A binder for the Fic-like C-terminal domain-containing protein of Gammaproteobacteria faces a mixed surface. Valine, leucine and proline side chains lie among aspartates, a lysine and exposed loop backbone, so covering the nonpolar patches risks stripping water from polar groups that then need new partners.

Target sequence: MIHLPVHPKAQEIISDPVSDPVTNLLYLLEQEDLGTAQLMKALNISHRSYFRKAYLQVGLDLGLIVMTLPDKPNSRNQKYHLTSKGKQLLQQVKER

Starting nanobody sequence: QVQLVESGGGLVQAGGSLRLSCAASGRTSGIYGQGWFRQAPGKERDIVAAIYYSLGLDYYADSVKGRFTISRDNAKNTVYLQMNSLKPEDTAVYYCNALTYDPGTGDHYASWGQGTQVTVSS

Structure prediction before any mutation:
Amino acid sequence: MIHLPVHPKAQEIISDPVSDPVTNLLYLLEQEDLGTAQLMKALNISHRSYFRKAYLQVGLDLGLIVMTLPDKPNSRNQKYHLTSKGKQLLQQVKER
Amino acid sequence: QVQLVESGGGLVQAGGSLRLSCAASGRTSGIYGQGWFRQAPGKERDIVAAIYYSLGLDYYADSVKGRFTISRDNAKNTVYLQMNSLKPEDTAVYYCNALTYDPGTGDHYASWGQGTQVTVSS
Repeated sequence: MIHLPVHPKAQEIISDPVSDPVTNLLYLLEQEDLGTAQLMKALNISHRSYFRKAYLQVGLDLGLIVMTLPDKPNSRNQKYHLTSKGKQLLQQVKER
Repeated sequence: QVQLVESGGGLVQAGGSLRLSCAASGRTSGIYGQGWFRQAPGKERDIVAAIYYSLGLDYYADSVKGRFTISRDNAKNTVYLQMNSLKPEDTAVYYCNALTYDPGTGDHYASWGQGTQVTVSS
């Protein structure tokens, strides 16, 4: 039985889905609704503006997450909730 | 670390097209996302488009949907942004970016290019 590995450069680009923060964001929210500070701490991400733009805004725009307090978008009590679409995407990632 | 070099910026008439390139070199292992941000004068750097490899999806900001396409050439280790139907509002410095996981430290970080100017004249 011969196993040929994926080309080294292609393999270097592909990250482990369970270990990356985008997938882990969805895993965390599958368990409970969490706020920005809680998510950043759990994901070991320190740059708040970048996290908001690259993670939260993207998740909101794609319909993967929603705000629990949509009428108060800047509230310090704001949390995020994983949508049905987000759960479906996460299930597809788990089955890979 | 990872070095990112943008190219393809310039001056173009409204309605025109440009293709930006972002060549990655150095330690490219652990990259789980790549994308483009832009910064207009007096504004914050905002996301334009991204590929999230682990999720198998592409993202586009609403302002560019249908006009911009992000793509990747694995053989060249290069990400592209095809920009069609350009508007004066698209004028900005465009930065490519890579999201990297370091399994040795457990840290996640972003790497940035130096930026390329895109100017769209009316």

Numbering runs sequentially along each chain, not by an antibody scheme. At the start, the binder's CDR1 and CDR2 loops meet the region around target Asp20 and Val22, CDR3 reaches target Asn44, and the framework lies against target Tyr50 and Lys53. All structures and binding outcomes here are predictions, with no experiment behind them.

## Variant 1

Does Tyr32Pro with Pro103Gly outperform the starting design? Yes, it is predicted to, and it becomes the running best.

Tyr32 hydrogen-bonds to target Tyr55 and covers target Asp20 through Val22. Proline gives up that bond and rests against target Ser19 and Asp20 in a shifted pose, while Gly103 only grazes target His47. A stiffer CDR1 or a looser CDR3 could help, but their effects cannot be separated.

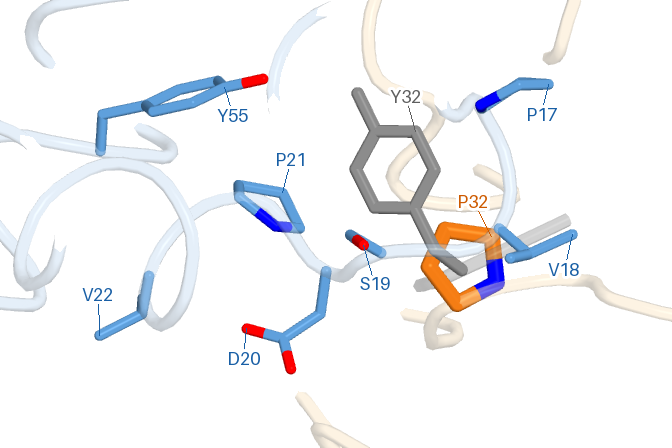
Tyr32Pro near target Ser19, Asp20 and Tyr55, with the old side chain gray, the new one orange and target residues blue. These views use one predicted model apiece and draw its polar contacts as dashes; some don't hold up in repeat predictions, and the text doesn't count them.

## Variant 2

Is Leu99Ile with Thr100Tyr a neutral change? No, it is predicted to be strongly detrimental.

Ile99 still meets target Pro21, and Tyr100 makes only glancing contacts. The pose moves, and binder Asn97 and Trp112 lose hold of target Tyr50. Branching or added bulk may fit poorly in this part of CDR3.

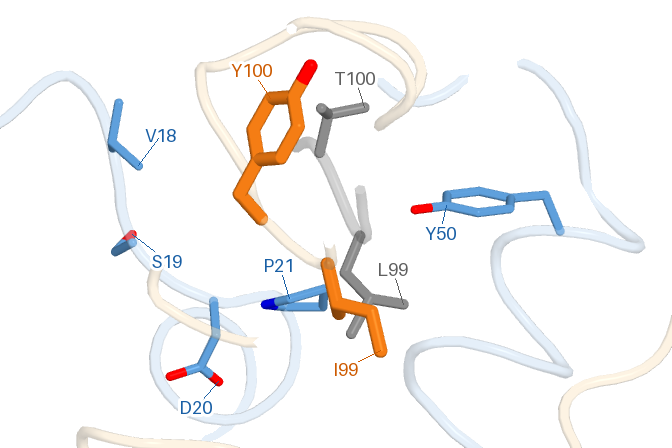
Leu99Ile and Thr100Tyr near target Pro21 and Tyr50.

## Variant 3

Is there any binding benefit from Leu99Met? Yes, a predicted benefit, and it is carried forward.

Like leucine, methionine lies against target Pro21, so that contact alone does not explain the gain. Its flexible, unbranched chain may let the interface settle, as the backbones of binder Ser54 and Leu55 gain hydrogen bonds to target Asp20.

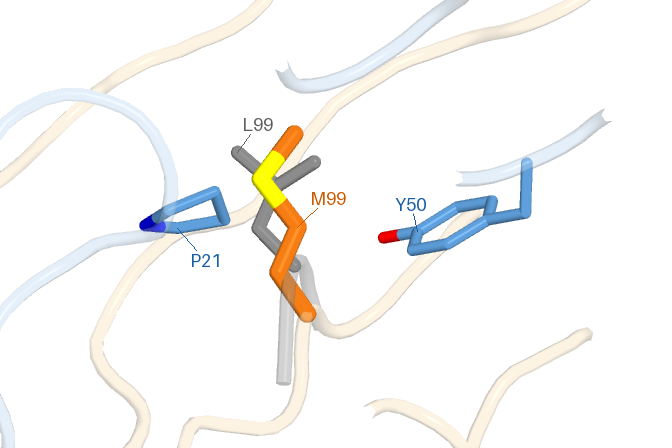
Leu99Met with target Pro21 and Tyr50.

## Variant 4

Is the Leu55Phe version a better binder than the running best? No, it is predicted to be poorer.

Leu55 nestles against target Val22 and Leu89 while its backbone bonds to target Asp20, Thr23 and Arg96. Phenylalanine reaches target Val93 but loses Val22 and those bonds, suggesting that the ring pushes the loop from its polar partners.

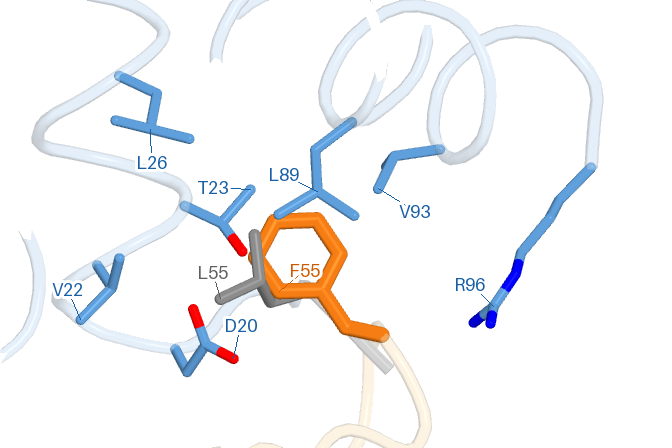
Leu55Phe among target Val22, Thr23, Leu89 and Val93.

## Variant 5

Tyr52Ser: keep or toss? Toss; modelled binding worsens sharply.

Tyr52 spans target Asp20, Pro21, Val22 and Val58 and hydrogen-bonds to the backbone of target Ala54. Serine scarcely reaches Asp20, and the pose changes. It retains a hydroxyl but apparently lacks the necessary length and nonpolar surface.

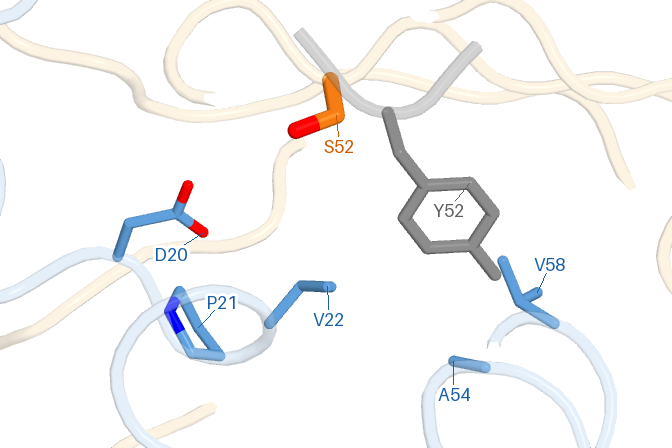
Tyr52Ser facing target Val22, Ala54 and Val58.

## Variant 6

Does Tyr53Arg with Asp102Leu gain or lose affinity? It loses predicted affinity.

Leu102 adds packing against target Ile14 and Ser15, where aspartate had no stable partner. Arg53, like the tyrosine, remains marginal, brushing target Asp20 and now Arg96. The contacts do not explain the loss.

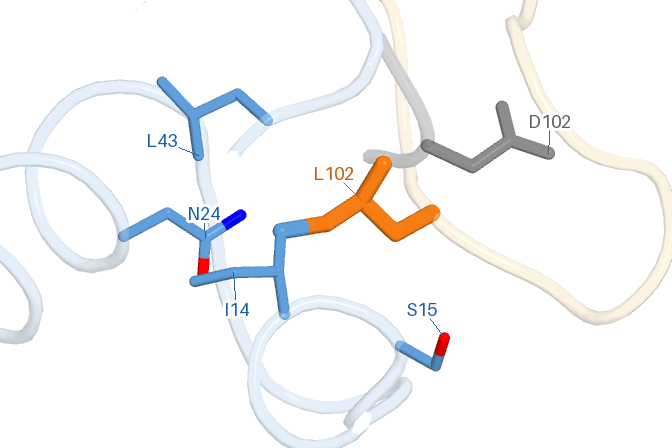
Asp102Leu near target Ile14 and Ser15.

## Variant 7

Does Gly30Asn with Ser54Thr outperform the running best? Yes, it is computed to, and both replacements stay.

Thr54 keeps serine's contact with target Thr23, adds packing against target Ser19 and Asp20, and bonds to the Asp20 backbone. Position 30 barely reaches target Val18 either way. Elsewhere, binder Thr105 and His108 gain backbone bonds to target Asn44. Threonine's extra methyl plausibly tightens the fit, though neither replacement is tested alone.

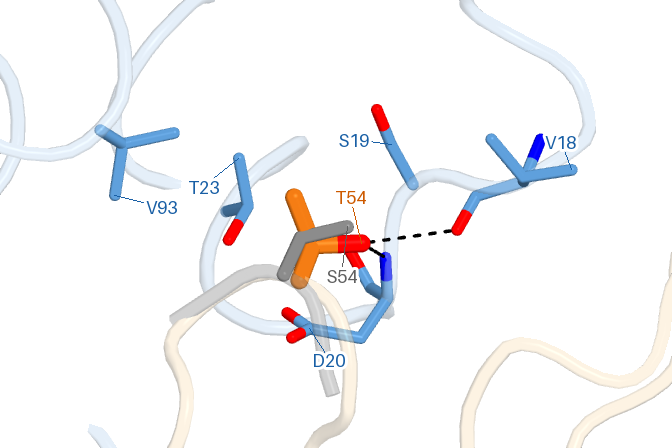
Ser54Thr beside target Ser19, Asp20 and Thr23.

## Variant 8

Is Tyr52Trp with Asp107Gly neutral for binding? No, the predicted harm is large.

Tryptophan still covers target Asp20 through Val22 but loses target Val58 and the bond to Ala54. Gly107 drops aspartate's bond to target Asn44. The indole may be a poor substitute for the phenol, although glycine could also loosen CDR3.

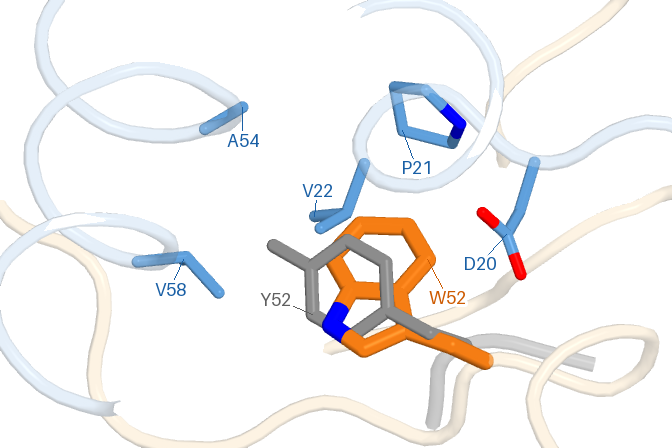
Tyr52Trp with target Pro21, Val22, Ala54 and Val58.

## Variant 9

Does Asp107Ile bring any binding benefit? Neither benefit nor harm is predicted, so Asp107 stays.

The hydrogen bond from Asp107 to target Asn44 disappears, but the backbone of binder Gly106 takes up the same partner. This exchange may make the aspartate dispensable.

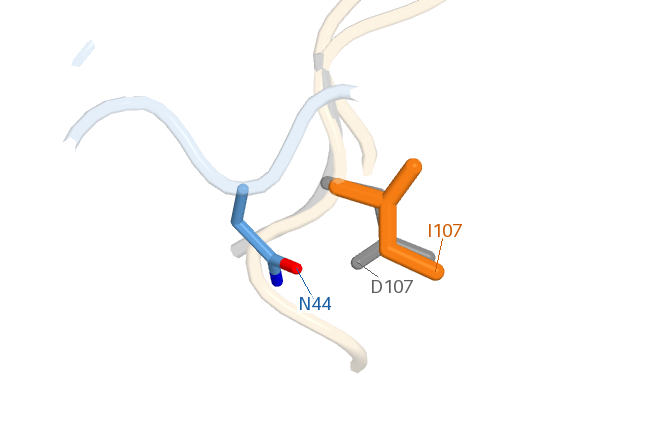
Asp107Ile beside target Asn44.

## Variant 10

Does Pro32Ile with Tyr59Val make a better binder? No, it is expected to be far poorer.

Tyr59 lies across target Val58, Asp61 and Leu62 and hydrogen-bonds to Asp61; valine retains only Val58. Ile32 trades target Val18 and Ser19 for Pro21. Lost reach at position 59 is a likely cause, though this pair cannot establish it.

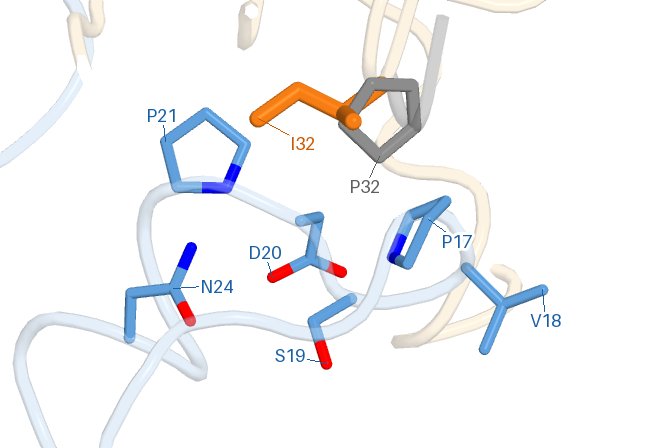
Pro32Ile along target Val18 through Pro21.

## Variant 11

Gly106Ile with Asp107Glu: keep or toss? Toss; predicted binding worsens.

Glu107 leans on target Ser46 instead of bonding to Asn44, and Ile106 makes little contact. Binder Thr105 and His108 also lose their backbone bonds to target Asn44, so the larger side chains may distort the loop.

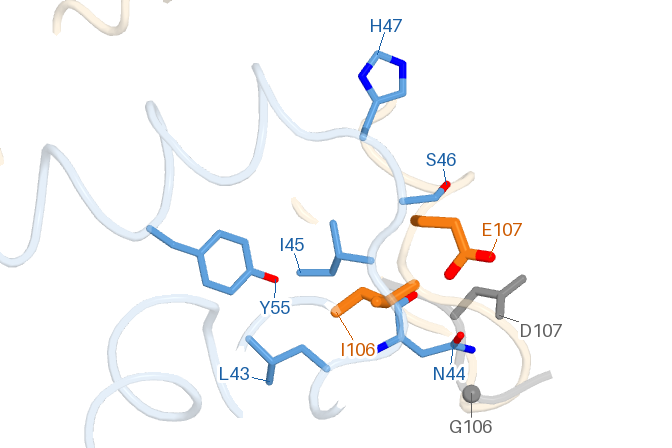
Gly106Ile and Asp107Glu near target Asn44 and Ser46, with the old binder laid onto the new pose.

## Variant 12

Does Gly106Ser gain or lose affinity? Neither; predicted affinity is about conserved, and glycine stays.

Both residues only skim the target. Binder Thr105 and Asp107 lose their bonds to target Asn44, while binder Tyr101 gains packing and a hydrogen bond at target Leu43, perhaps compensating.

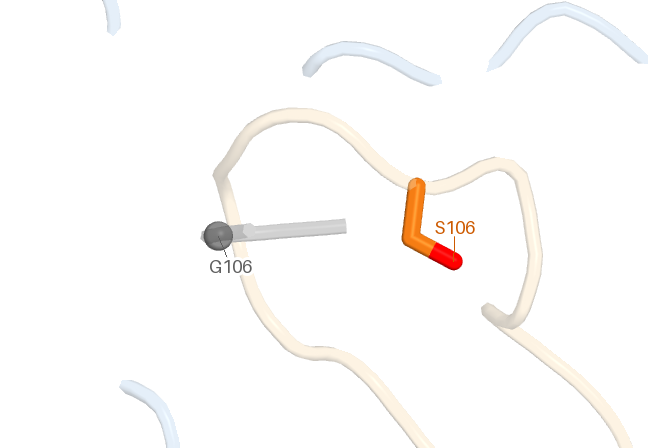
Gly106Ser, with the old binder laid onto the new pose and no target residue close enough to draw.

## Variant 13

Does Pro32Phe with Thr105Ile outperform the running best? No, predicted performance is on par, and neither is adopted.

In a shifted pose, Phe32 covers target Asp20 through Val22 rather than Val18 through Asp20. Ile105 loses the backbone bond to target Asn44, while binder Leu57 gains contact with target Leu89. Gains and losses appear to cancel.

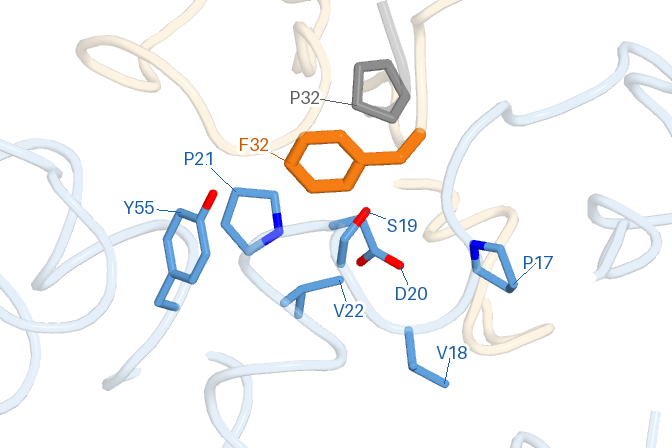
Pro32Phe near target Asp20, Pro21 and Val22.

## Variant 14

Is Asn97Gly a neutral change? No, it is highly detrimental to modelled binding.

Asn97 only brushes target Tyr50, so direct contact explains little. With glycine that touch goes, the pose moves, and binder Tyr52 and Thr54 lose hydrogen bonds to target Ala54 and Asp20, respectively. Asparagine may support the base of CDR3.

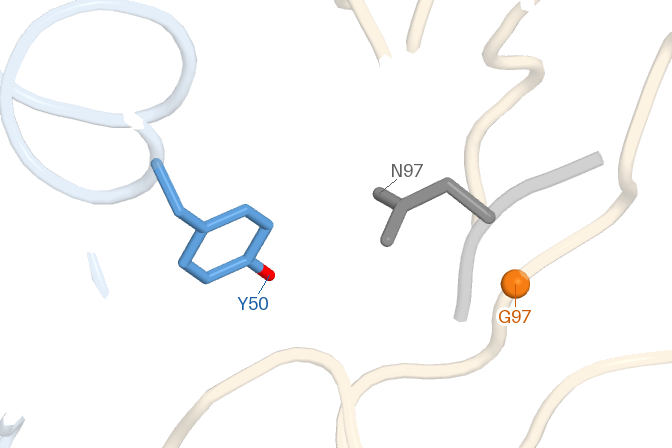
Asn97Gly beside target Tyr50.

## Variant 15

Is there any benefit from Asn30Ile with His108Leu? None; the pair is a predicted liability.

His108 rests on target Leu43 and pairs backbone to backbone with target Asn44. Leucine grazes several residues without holding any, and Ile30 loses a faint contact with target Val18. The looser CDR3 attachment is a plausible, unisolated cause.

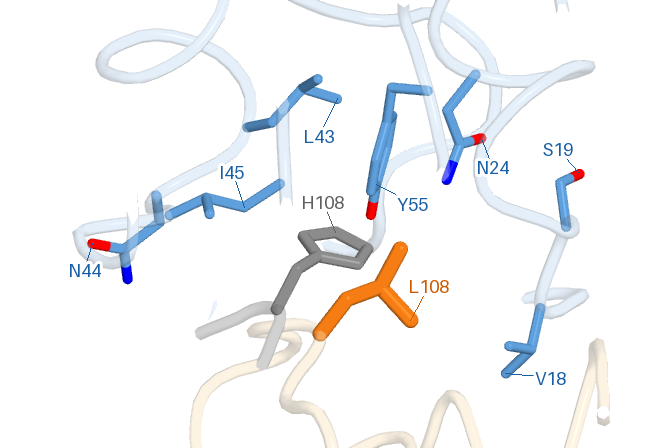
His108Leu near target Leu43, Asn44 and Ile45.

## Variant 16

Is the version with Tyr52His and Gly56Trp the better binder? No, it is predicted to be much poorer.

Of tyrosine's partners, histidine keeps only target Val22. Trp56 reaches target His7 and Arg96, where glycine hardly made contact, but the pose shifts and binder Thr54 loses its bonds to target Asp20. Either the smaller ring or the new bulk could unseat CDR2.

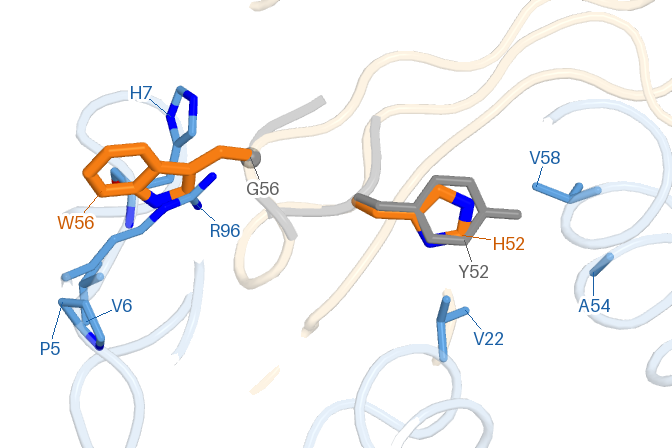
Tyr52His and Gly56Trp near target His7, Val22 and Arg96, with the old binder laid onto the new pose.

## Variant 17

Tyr59Gly: keep or toss? Toss; computed binding falls steeply.

Glycine forfeits the packing against target Val58, Asp61 and Leu62, along with the bond to Asp61. The binder repositions and CDR3 loses backbone bonds to target Asn44, suggesting that Tyr59 helps orient the whole interface.

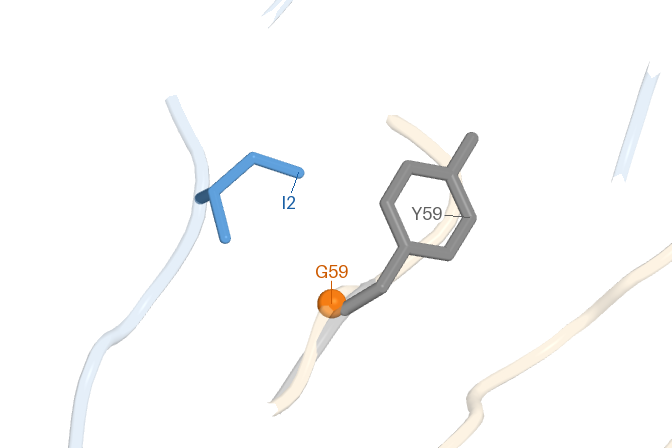
Tyr59Gly with target Ile2, the old binder laid onto the new pose.

## Variant 18

Does Tyr59Arg gain or lose affinity? It loses a great deal of predicted affinity.

Arginine forms a salt bridge with target Asp61 and still meets target Val58, but it loses Leu62. In the altered pose, binder Thr54 also loses contacts. Charge pairing apparently cannot replace a ring that covers this partly nonpolar patch.

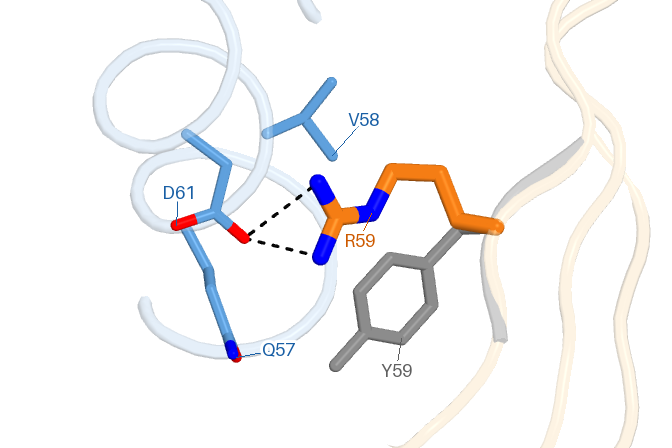
Tyr59Arg near target Gln57, Val58 and Asp61.

## The resulting design

The overall best is variant 7, carrying Gly30Asn, Tyr32Pro, Ser54Thr, Leu99Met and Pro103Gly. It is predicted to bind far better than the start, with a confidently modelled interface.

Final sequence: QVQLVESGGGLVQAGGSLRLSCAASGRTSNIPGQGWFRQAPGKERDIVAAIYYTLGLDYYADSVKGRFTISRDNAKNTVYLQMNSLKPEDTAVYYCNAMTYDGGTGDHYASWGQGTQVTVSS

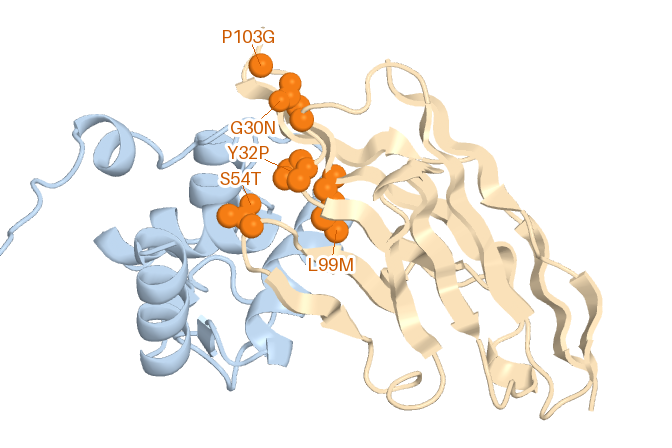
The final complex, with the target pale blue, the binder pale orange and side chains that differ from the start as orange spheres.

The predictions favor an interface built on CDR2, with tyrosines at binder positions 52 and 59. Each combines ring packing around target Val58 with a hydrogen bond, to target Ala54 and Asp61 respectively. Between them, the best design has threonine at 54 and leucine at 55, with the loop backbone bonded to target Asp20.

In CDR3, the predictions favor flexible methionine at 99 against target Pro21, asparagine at 97, and possibly histidine at 108. Binder positions 32 and 105 through 107 tolerate some replacements. The framework contacts, Phe37 and Trp112 on target Tyr50 and Glu44 and Asp46 with target Lys53, persist but are untested by replacement.

The changes to avoid are shrinking either tyrosine, trading the ring at 59 for a charge, enlarging Leu55 to phenylalanine, and placing glycine at 97. On this target, new contacts seldom appear to repay the loss of CDR2's close packing and hydrogen bonds.